# Nanobody variants against an integration host factor-like protein

A helical glutamate, flanked by a methionine and a valine, marks the site examined here. The target is an integration host factor-like helix-two turn-helix domain-containing protein from Micrococcales, possibly represented by just one domain, and the binder is a 117-residue nanobody (VHH). All structures and outcomes are computed predictions, with no laboratory measurement behind them.

Target sequence: MSLPALTAEQRQDAARAAVEARLRRAEVKQAVSEGRMSIGEVLAVARTDEAVAKLRVTTLLECLPGIGPVRAGRLVDELGIAPSRRLRGLGVHQSERLARRCAEGVR

Starting nanobody sequence: QVQLVESGGGLVQSGDSLRLSCTASGRTLIYFRAGWYRQAPGKRRELVADISLADKPNYADSVKGRFTISRDNTKDTVYLQMNSLKPEDTAVYYCNAIDVFNRKRYWGKGTQVTVSS

Co-folded model of the target and the binder:
Amino acid sequence: MSLPALTAEQRQDAARAAVEARLRRAEVKQAVSEGRMSIGEVLAVARTDEAVAKLRVTTLLECLPGIGPVRAGRLVDELGIAPSRRLRGLGVHQSERLARRCAEGVR
Amino acid sequence: QVQLVESGGGLVQSGDSLRLSCTASGRTLIYFRAGWYRQAPGKRRELVADISLADKPNYADSVKGRFTISRDNTKDTVYLQMNSLKPEDTAVYYCNAIDVFNRKRYWGKGTQVTVSS
Repeated sequence: MSLPALTAEQRQDAARAAVEARLRRAEVKQAVSEGRMSIGEVLAVARTDEAVAKLRVTTLLECLPGIGPVRAGRLVDELGIAPSRRLRGLGVHQSERLARRCAEGVR
Repeated sequence: QVQLVESGGGLVQSGDSLRLSCTASGRTLIYFRAGWYRQAPGKRRELVADISLADKPNYADSVKGRFTISRDNTKDTVYLQMNSLKPEDTAVYYCNAIDVFNRKRYWGKGTQVTVSS
């Protein structure tokens, strides 16, 4: 199934939106890596920002200093979160547990 | 660019309550840390309360238990509920918001709160 029939204006608008979404996700990842946003704050923003909601949980965790793919994977396993889970797919309790666990320091 | 407008200040008696509101326009507050500062005559501006993007509040010791900060991102508004007001709470109260991406700080014009004995 394809999506034909977009006008040139519609294609330009969609491209702008896609760029804006990628820039938003990059800004959030950078803010986490620099300590300007906590994991809990990102999870709160993801409830209303669709671009942020698309981030994978592991991608976000890997923005934390000292956290590589192995430690991020171990953390989501500890919390019962699938490795491919996106922020939008977290339940309220999973989100709270993740935020609390990250605030306590990840080993 | 964001503009912050405070309201709710006034003259009250010791023991009374007031609720301050700070409404943002121009941009949504979803990516801002927001808070309230105050400045009494002859004193430096001091933090009263702030609230994180995840709605985690933080209070100055002098107001803990008496003041409550909250936010409603659907209205782009931050509130400060001030109970058990004392004469030493008399000050101009300023709304403050910090954009987490570029670290730019925005201030409102302030609203006067005067507490008489």

Numbering is sequential along each chain and does not follow an antibody scheme. In the starting model, the glutamate, target E41, forms a salt bridge with binder R33 of CDR1 and lies against L53 and A54 of CDR2. Binder I30 and Y31 rest on target V45, while V100, F101 and R103 of CDR3 gather around target R36. Each variant is made from, and compared with, the running best, which is initially this design.

## Contacts across the three binding loops

S52A, in CDR2, is predicted to be severely damaging. The original serine only grazes target E41, yet with alanine the model cannot place the nanobody reliably. So light a contact hardly explains the loss, although the hydroxyl may help to shape the loop or provide a polar neighbour for the glutamate.

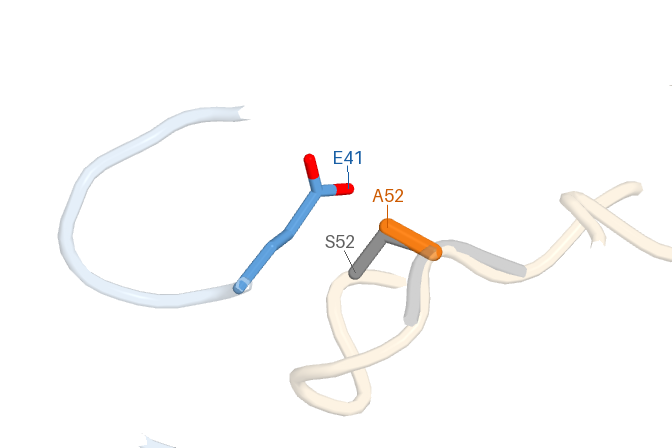
S52A near target E41, overlaid on the earlier pose, with the old side chain gray, the new one orange and target residues blue. Here and below, any dashes link polar atoms that lie close in one sampled model; a bond that most other predictions lack is treated as absent in the text.

With L53Y, also in CDR2, predicted binding is much weaker. The leucine lies against target E41, whereas the tyrosine variant has no dependable docked arrangement. A long, rigid aromatic side chain may be too large for the space beside the helix.

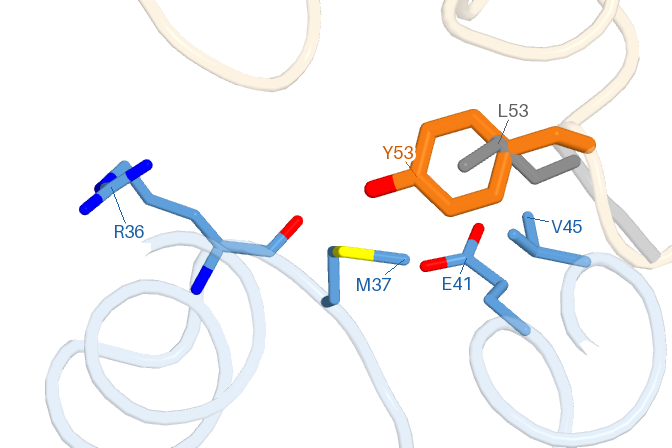
L53Y overlaid on the earlier pose, with target R36, M37, E41 and V45.

Y31L, in CDR1, is predicted to be highly damaging. The tyrosine packs against target R24, V45 and D49 and hydrogen bonds to D49, and the binding mode becomes uncertain once it is replaced. Leucine is hydrophobic but shorter and has no polar tip, so it probably cannot serve both the valine and the aspartate.

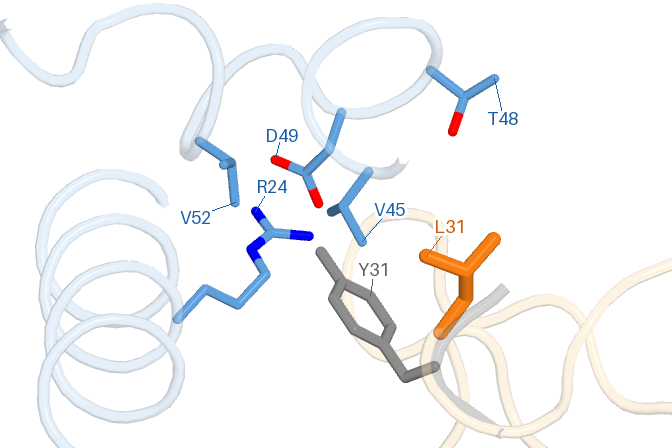
Y31L with target R24, V45, T48, D49 and V52.

For R103N, in CDR3, predicted binding falls sharply. In the starting design the arginine forms a salt bridge with target E34 and leans on target R36, despite their like charges. The asparagine variant is not docked convincingly. Its short, neutral side chain cannot replace the salt bridge, which may matter in this particular background.

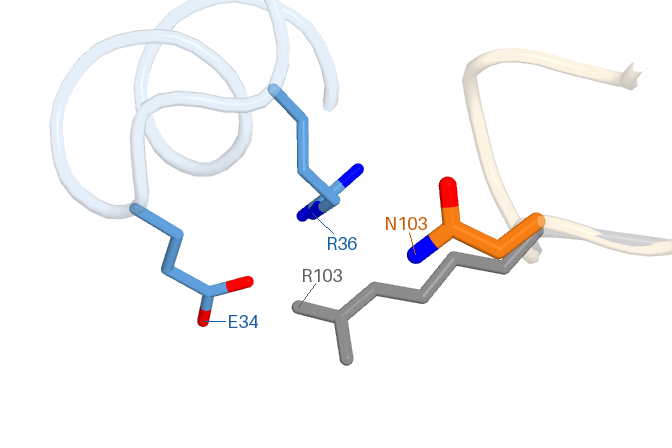
R103N overlaid on the earlier pose, with target E34 and R36.

R33D, in CDR1, makes predicted binding far weaker. The arginine ties two parts of the site together through a hydrogen bond to the backbone of target R36 and a salt bridge with target E41. No reliable complex emerges with aspartate, which plausibly fails to reach the backbone and sets a negative charge near the glutamate. The starting design remains the running best.

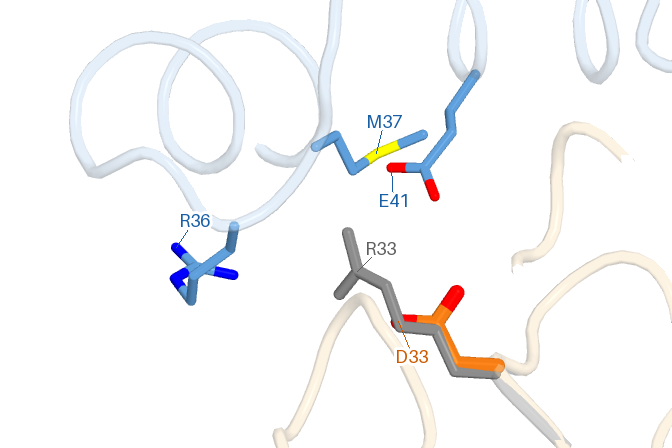
R33D overlaid on the earlier pose, with target R36, M37 and E41.

## CDR2 and CDR3 along the target surface

S52N is predicted to be strongly advantageous. Where serine only brushes target E41, asparagine packs against it. Together with the alanine result, this suggests that the position suits a polar side chain long enough to meet the glutamate, although no hydrogen bond from the amide to the target is seen. The variant becomes the running best.

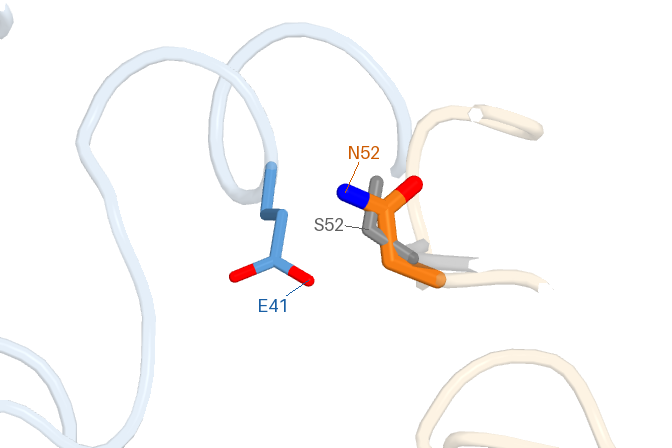
S52N with target E41.

V100Y, in CDR3, is predicted to be very damaging. The valine sits on target M37 while its backbone hydrogen bonds to target R36, and the tyrosine variant finds no trustworthy position on the target. A backbone hydrogen bond requires the loop to approach closely, which a compact side chain allows and a bulky ring may prevent.

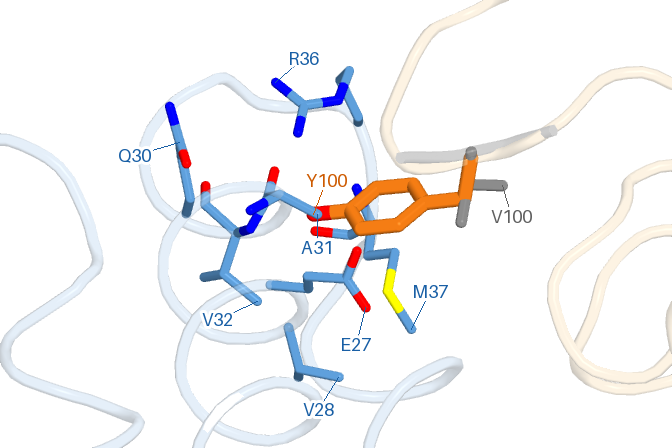
V100Y overlaid on the earlier pose, with target residues including V28, A31, R36 and M37.

With F101L, at the next position, predicted binding is stronger. In the running best, the phenylalanine covers target R24, E27, V28 and A31, and its backbone hydrogen bonds to target R36. Leucine gives up A31 but retains the rest. The contacts therefore do not explain the gain, though a smaller, more flexible hydrophobic side chain may settle more easily on this helix. The mutation is carried forward alongside S52N.

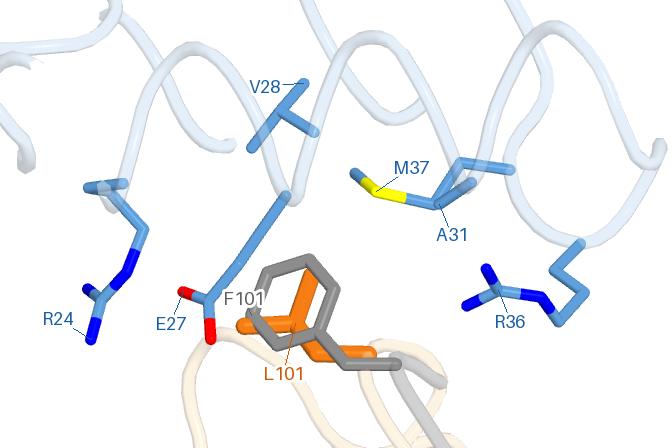
F101L with target R24, E27, V28, A31, R36 and M37.

L53Y+A54Y, in CDR2, is predicted to be severely damaging. At this stage binder L53 packs against target M37, E41 and V45 and makes a backbone hydrogen bond to E41, which binder A54 also touches. With two tyrosines, the placement of the nanobody is uncertain, perhaps through crowding. L53Y is already harmful alone in the starting design, so this pair says little about A54Y.

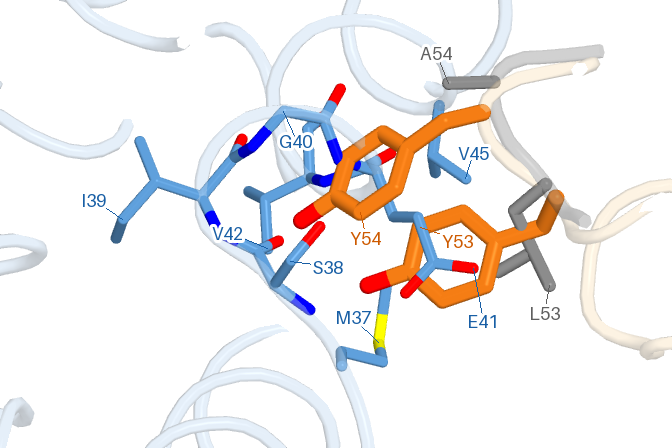
L53Y+A54Y overlaid on the earlier pose, with target residues including M37, G40, E41 and V45.

For L53D+A54S, predicted binding is much weaker. The same leucine and alanine contacts are at stake, and the model reaches no firm arrangement for the variant. Aspartate would put a negative charge beside target E41 and remove nonpolar surface from target M37 and V45. That is a plausible cause, but its effect cannot be separated from that of the serine.

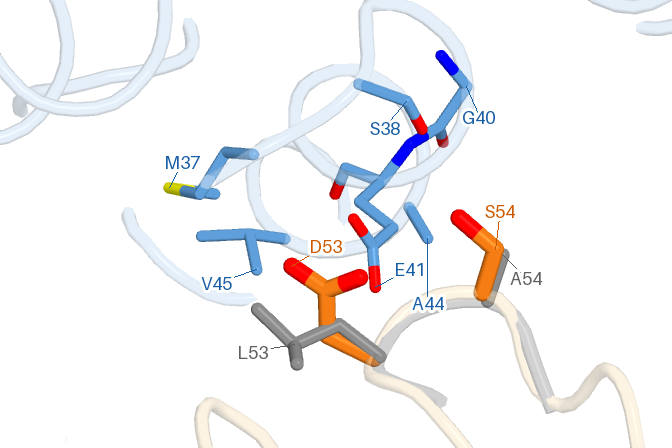
L53D+A54S overlaid on the earlier pose, with target residues including M37, E41, A44 and V45.

## The rim of the interface

A34L+K56E, in CDR1 and CDR2 respectively, is predicted to be advantageous. Neither binder position touches the target consistently, before or after mutation, so direct contacts offer no explanation. The leucine could alter packing within the nanobody, and the glutamate changes its surface charge, but neither can be credited individually. Both are retained in the new running best.

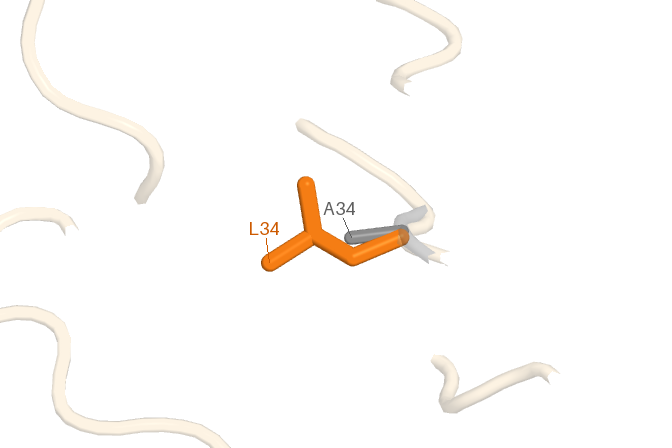
The A34L mutation, with no target residue close enough to be drawn.

R103S is predicted to be tolerated, with essentially no change. In the running best, the arginine still rests against the like-charged target R36 but no longer forms its salt bridge with target E34. Serine makes only a glancing contact with R36, so lost packing may be offset by reduced repulsion. The absent salt bridge could explain the contrast with R103N, although both the background and the replacement differ. The running best keeps its arginine.

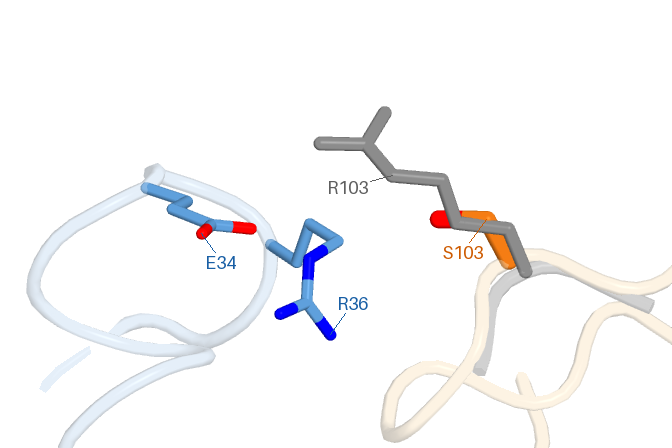
R103S with target E34 and R36.

T28S, in CDR1, leaves predicted binding about the same. Neither threonine nor serine has a lasting contact with the target at this binder position. The exchange preserves the hydroxyl and removes only a methyl group, which appears to matter little here. It is not adopted.

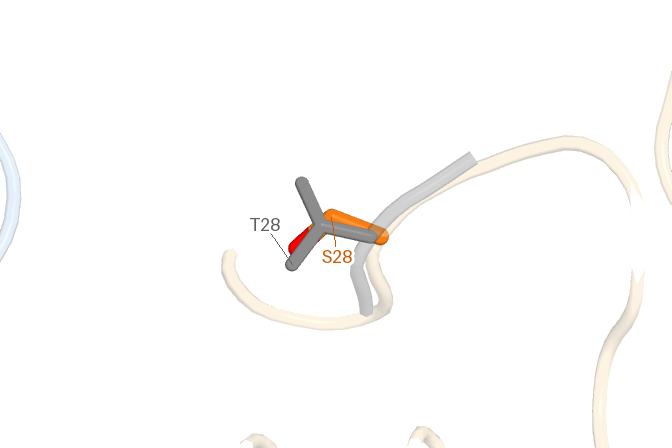
T28S, with no target residue near enough to be shown.

D99N, in CDR3, is predicted to be tolerated, with no clear gain or loss. Neither the aspartate nor its neutral counterpart engages the target steadily. Nearby, binder L101 loses its contact with target R24, which suggests that this contact alone is not decisive. The running best is unchanged.

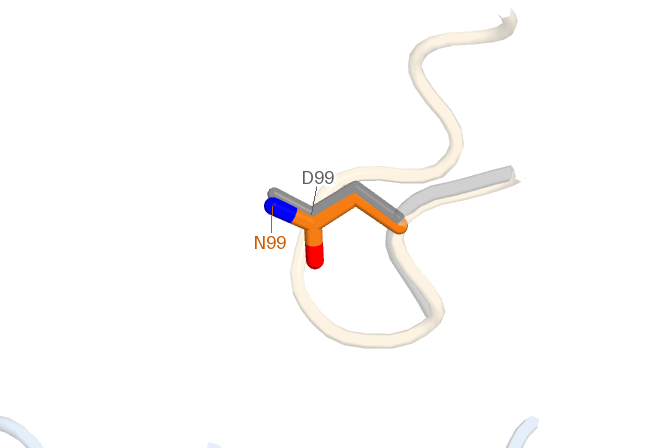
D99N, with no target residue within drawing range.

## CDR1 and CDR2 beside target V45, and their surroundings

L53Y, now made in the current running best, gives far weaker predicted binding. Here the leucine lies against target E41 and V45 and keeps its backbone hydrogen bond to E41. As in the starting design, tyrosine leaves the complex poorly defined. The intervening mutations apparently create no room for an aromatic ring.

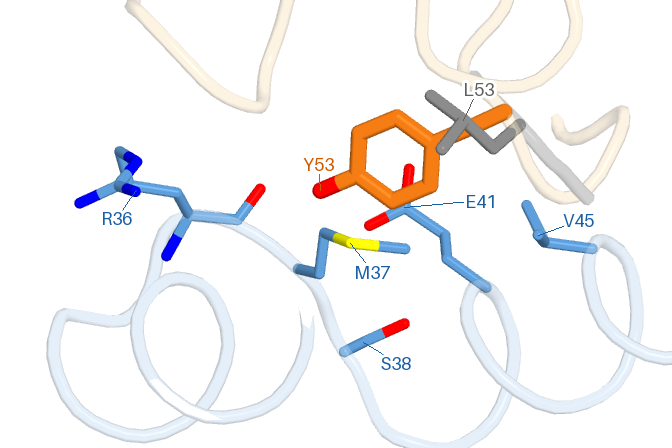
L53Y overlaid on the earlier pose, with target R36, M37, S38, E41 and V45.

Y31M is predicted to be damaging. In the running best, the tyrosine spans target R24, V28, M37 and V45 and hydrogen bonds to target D49. Methionine holds on to R24 and V45 but loses V28, M37 and the hydrogen bond, and binder L101 also slips off R24. Taken with Y31L, this suggests that hydrophobicity alone is insufficient, though the variants do not distinguish the value of the ring from that of the hydroxyl. The tyrosine stays.

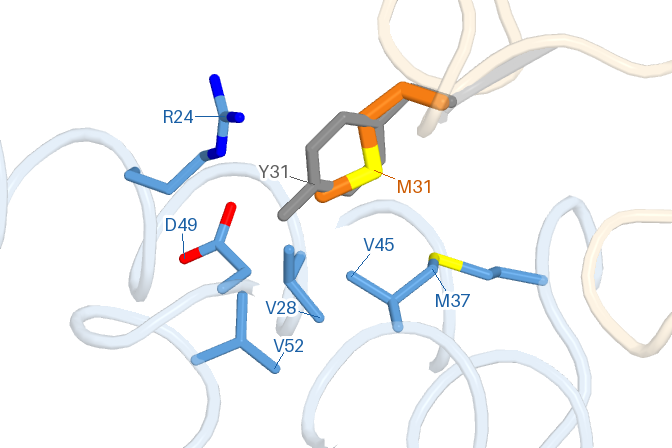
Y31M with target R24, V28, M37, V45, D49 and V52.

With T28S+I98V, in CDR1 and CDR3, predicted binding is effectively unchanged. Neither binder position has a persistent target contact in either form. Each mutation trims a single carbon while preserving the character of the side chain, and the result agrees with that of T28S alone. The pair is not carried forward.

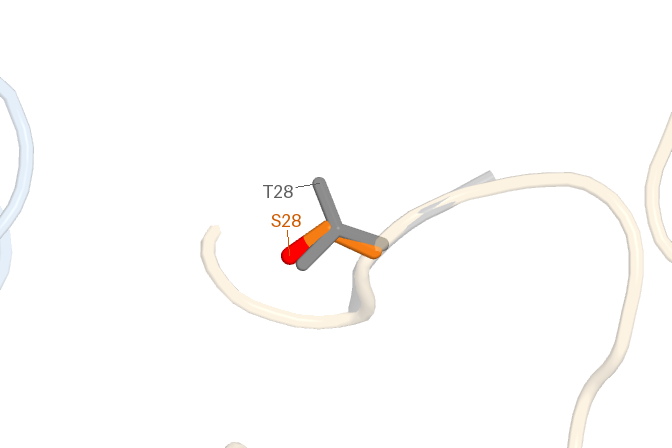
The T28S mutation, with no target residue close enough to appear.

L53N is predicted to be strongly damaging. Asparagine still touches target E41, but the leucine's packing against target V45 and its backbone hydrogen bond to E41 both disappear. Since the two side chains are similar in size, polarity is the likelier problem. All the replacements tried here are consistent with a need for a medium-sized aliphatic residue, which may also hold the loop backbone in place against the glutamate.

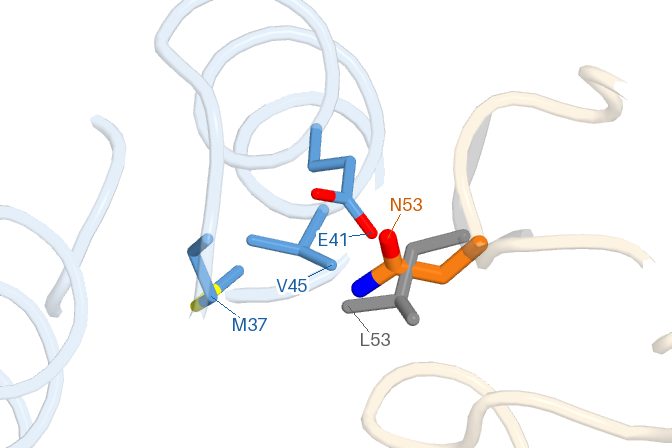
L53N with target M37, E41 and V45.

## What the site favors

The best design overall carries A34L+S52N+K56E+F101L. Its predicted binding is much stronger than that of the starting nanobody, and its interface is modelled with confidence.

Final nanobody sequence: QVQLVESGGGLVQSGDSLRLSCTASGRTLIYFRLGWYRQAPGKRRELVADINLADEPNYADSVKGRFTISRDNTKDTVYLQMNSLKPEDTAVYYCNAIDVLNRKRYWGKGTQVTVSS

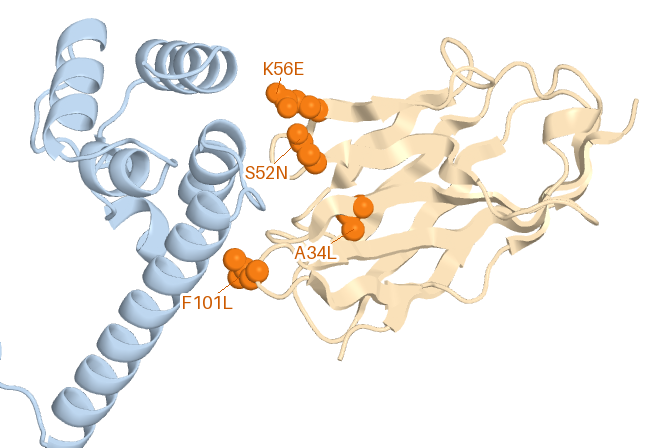
The whole final complex, with the target pale blue, the binder pale orange and side chains that differ from the start as orange spheres.

Around target E41, the predictions favor a combination of charge, polarity and close packing. Binder R33 supplies a long, positive side chain that pairs with the glutamate and reaches the backbone of target R36. Position 52 of the binder does best with asparagine among the residues tried. Its neighbour L53 provides nonpolar contact with target V45 and a backbone hydrogen bond to E41. Binder A54 also touches the glutamate, but is never mutated alone.

On the adjoining hydrophobic patch, the predictions favor tyrosine at binder position 31, with its ring against target V28, M37 and V45 and its hydroxyl able to reach target D49. In CDR3 they favor a compact valine at position 100 and leucine over phenylalanine at 101, both making backbone hydrogen bonds to target R36. Binder positions 28, 98 and 99 accept conservative changes, and 103 accepts serine in the final background. A34L+K56E is favored as a pair, for reasons the contacts do not reveal.

The predictions disfavor tyrosine at binder positions 53 and 100, polar replacements for L53, alanine at 52, charge reversal at 33 and the exchange of Y31 for leucine or methionine. They also caution against asparagine at 103 in a design where the arginine pairs with target E34.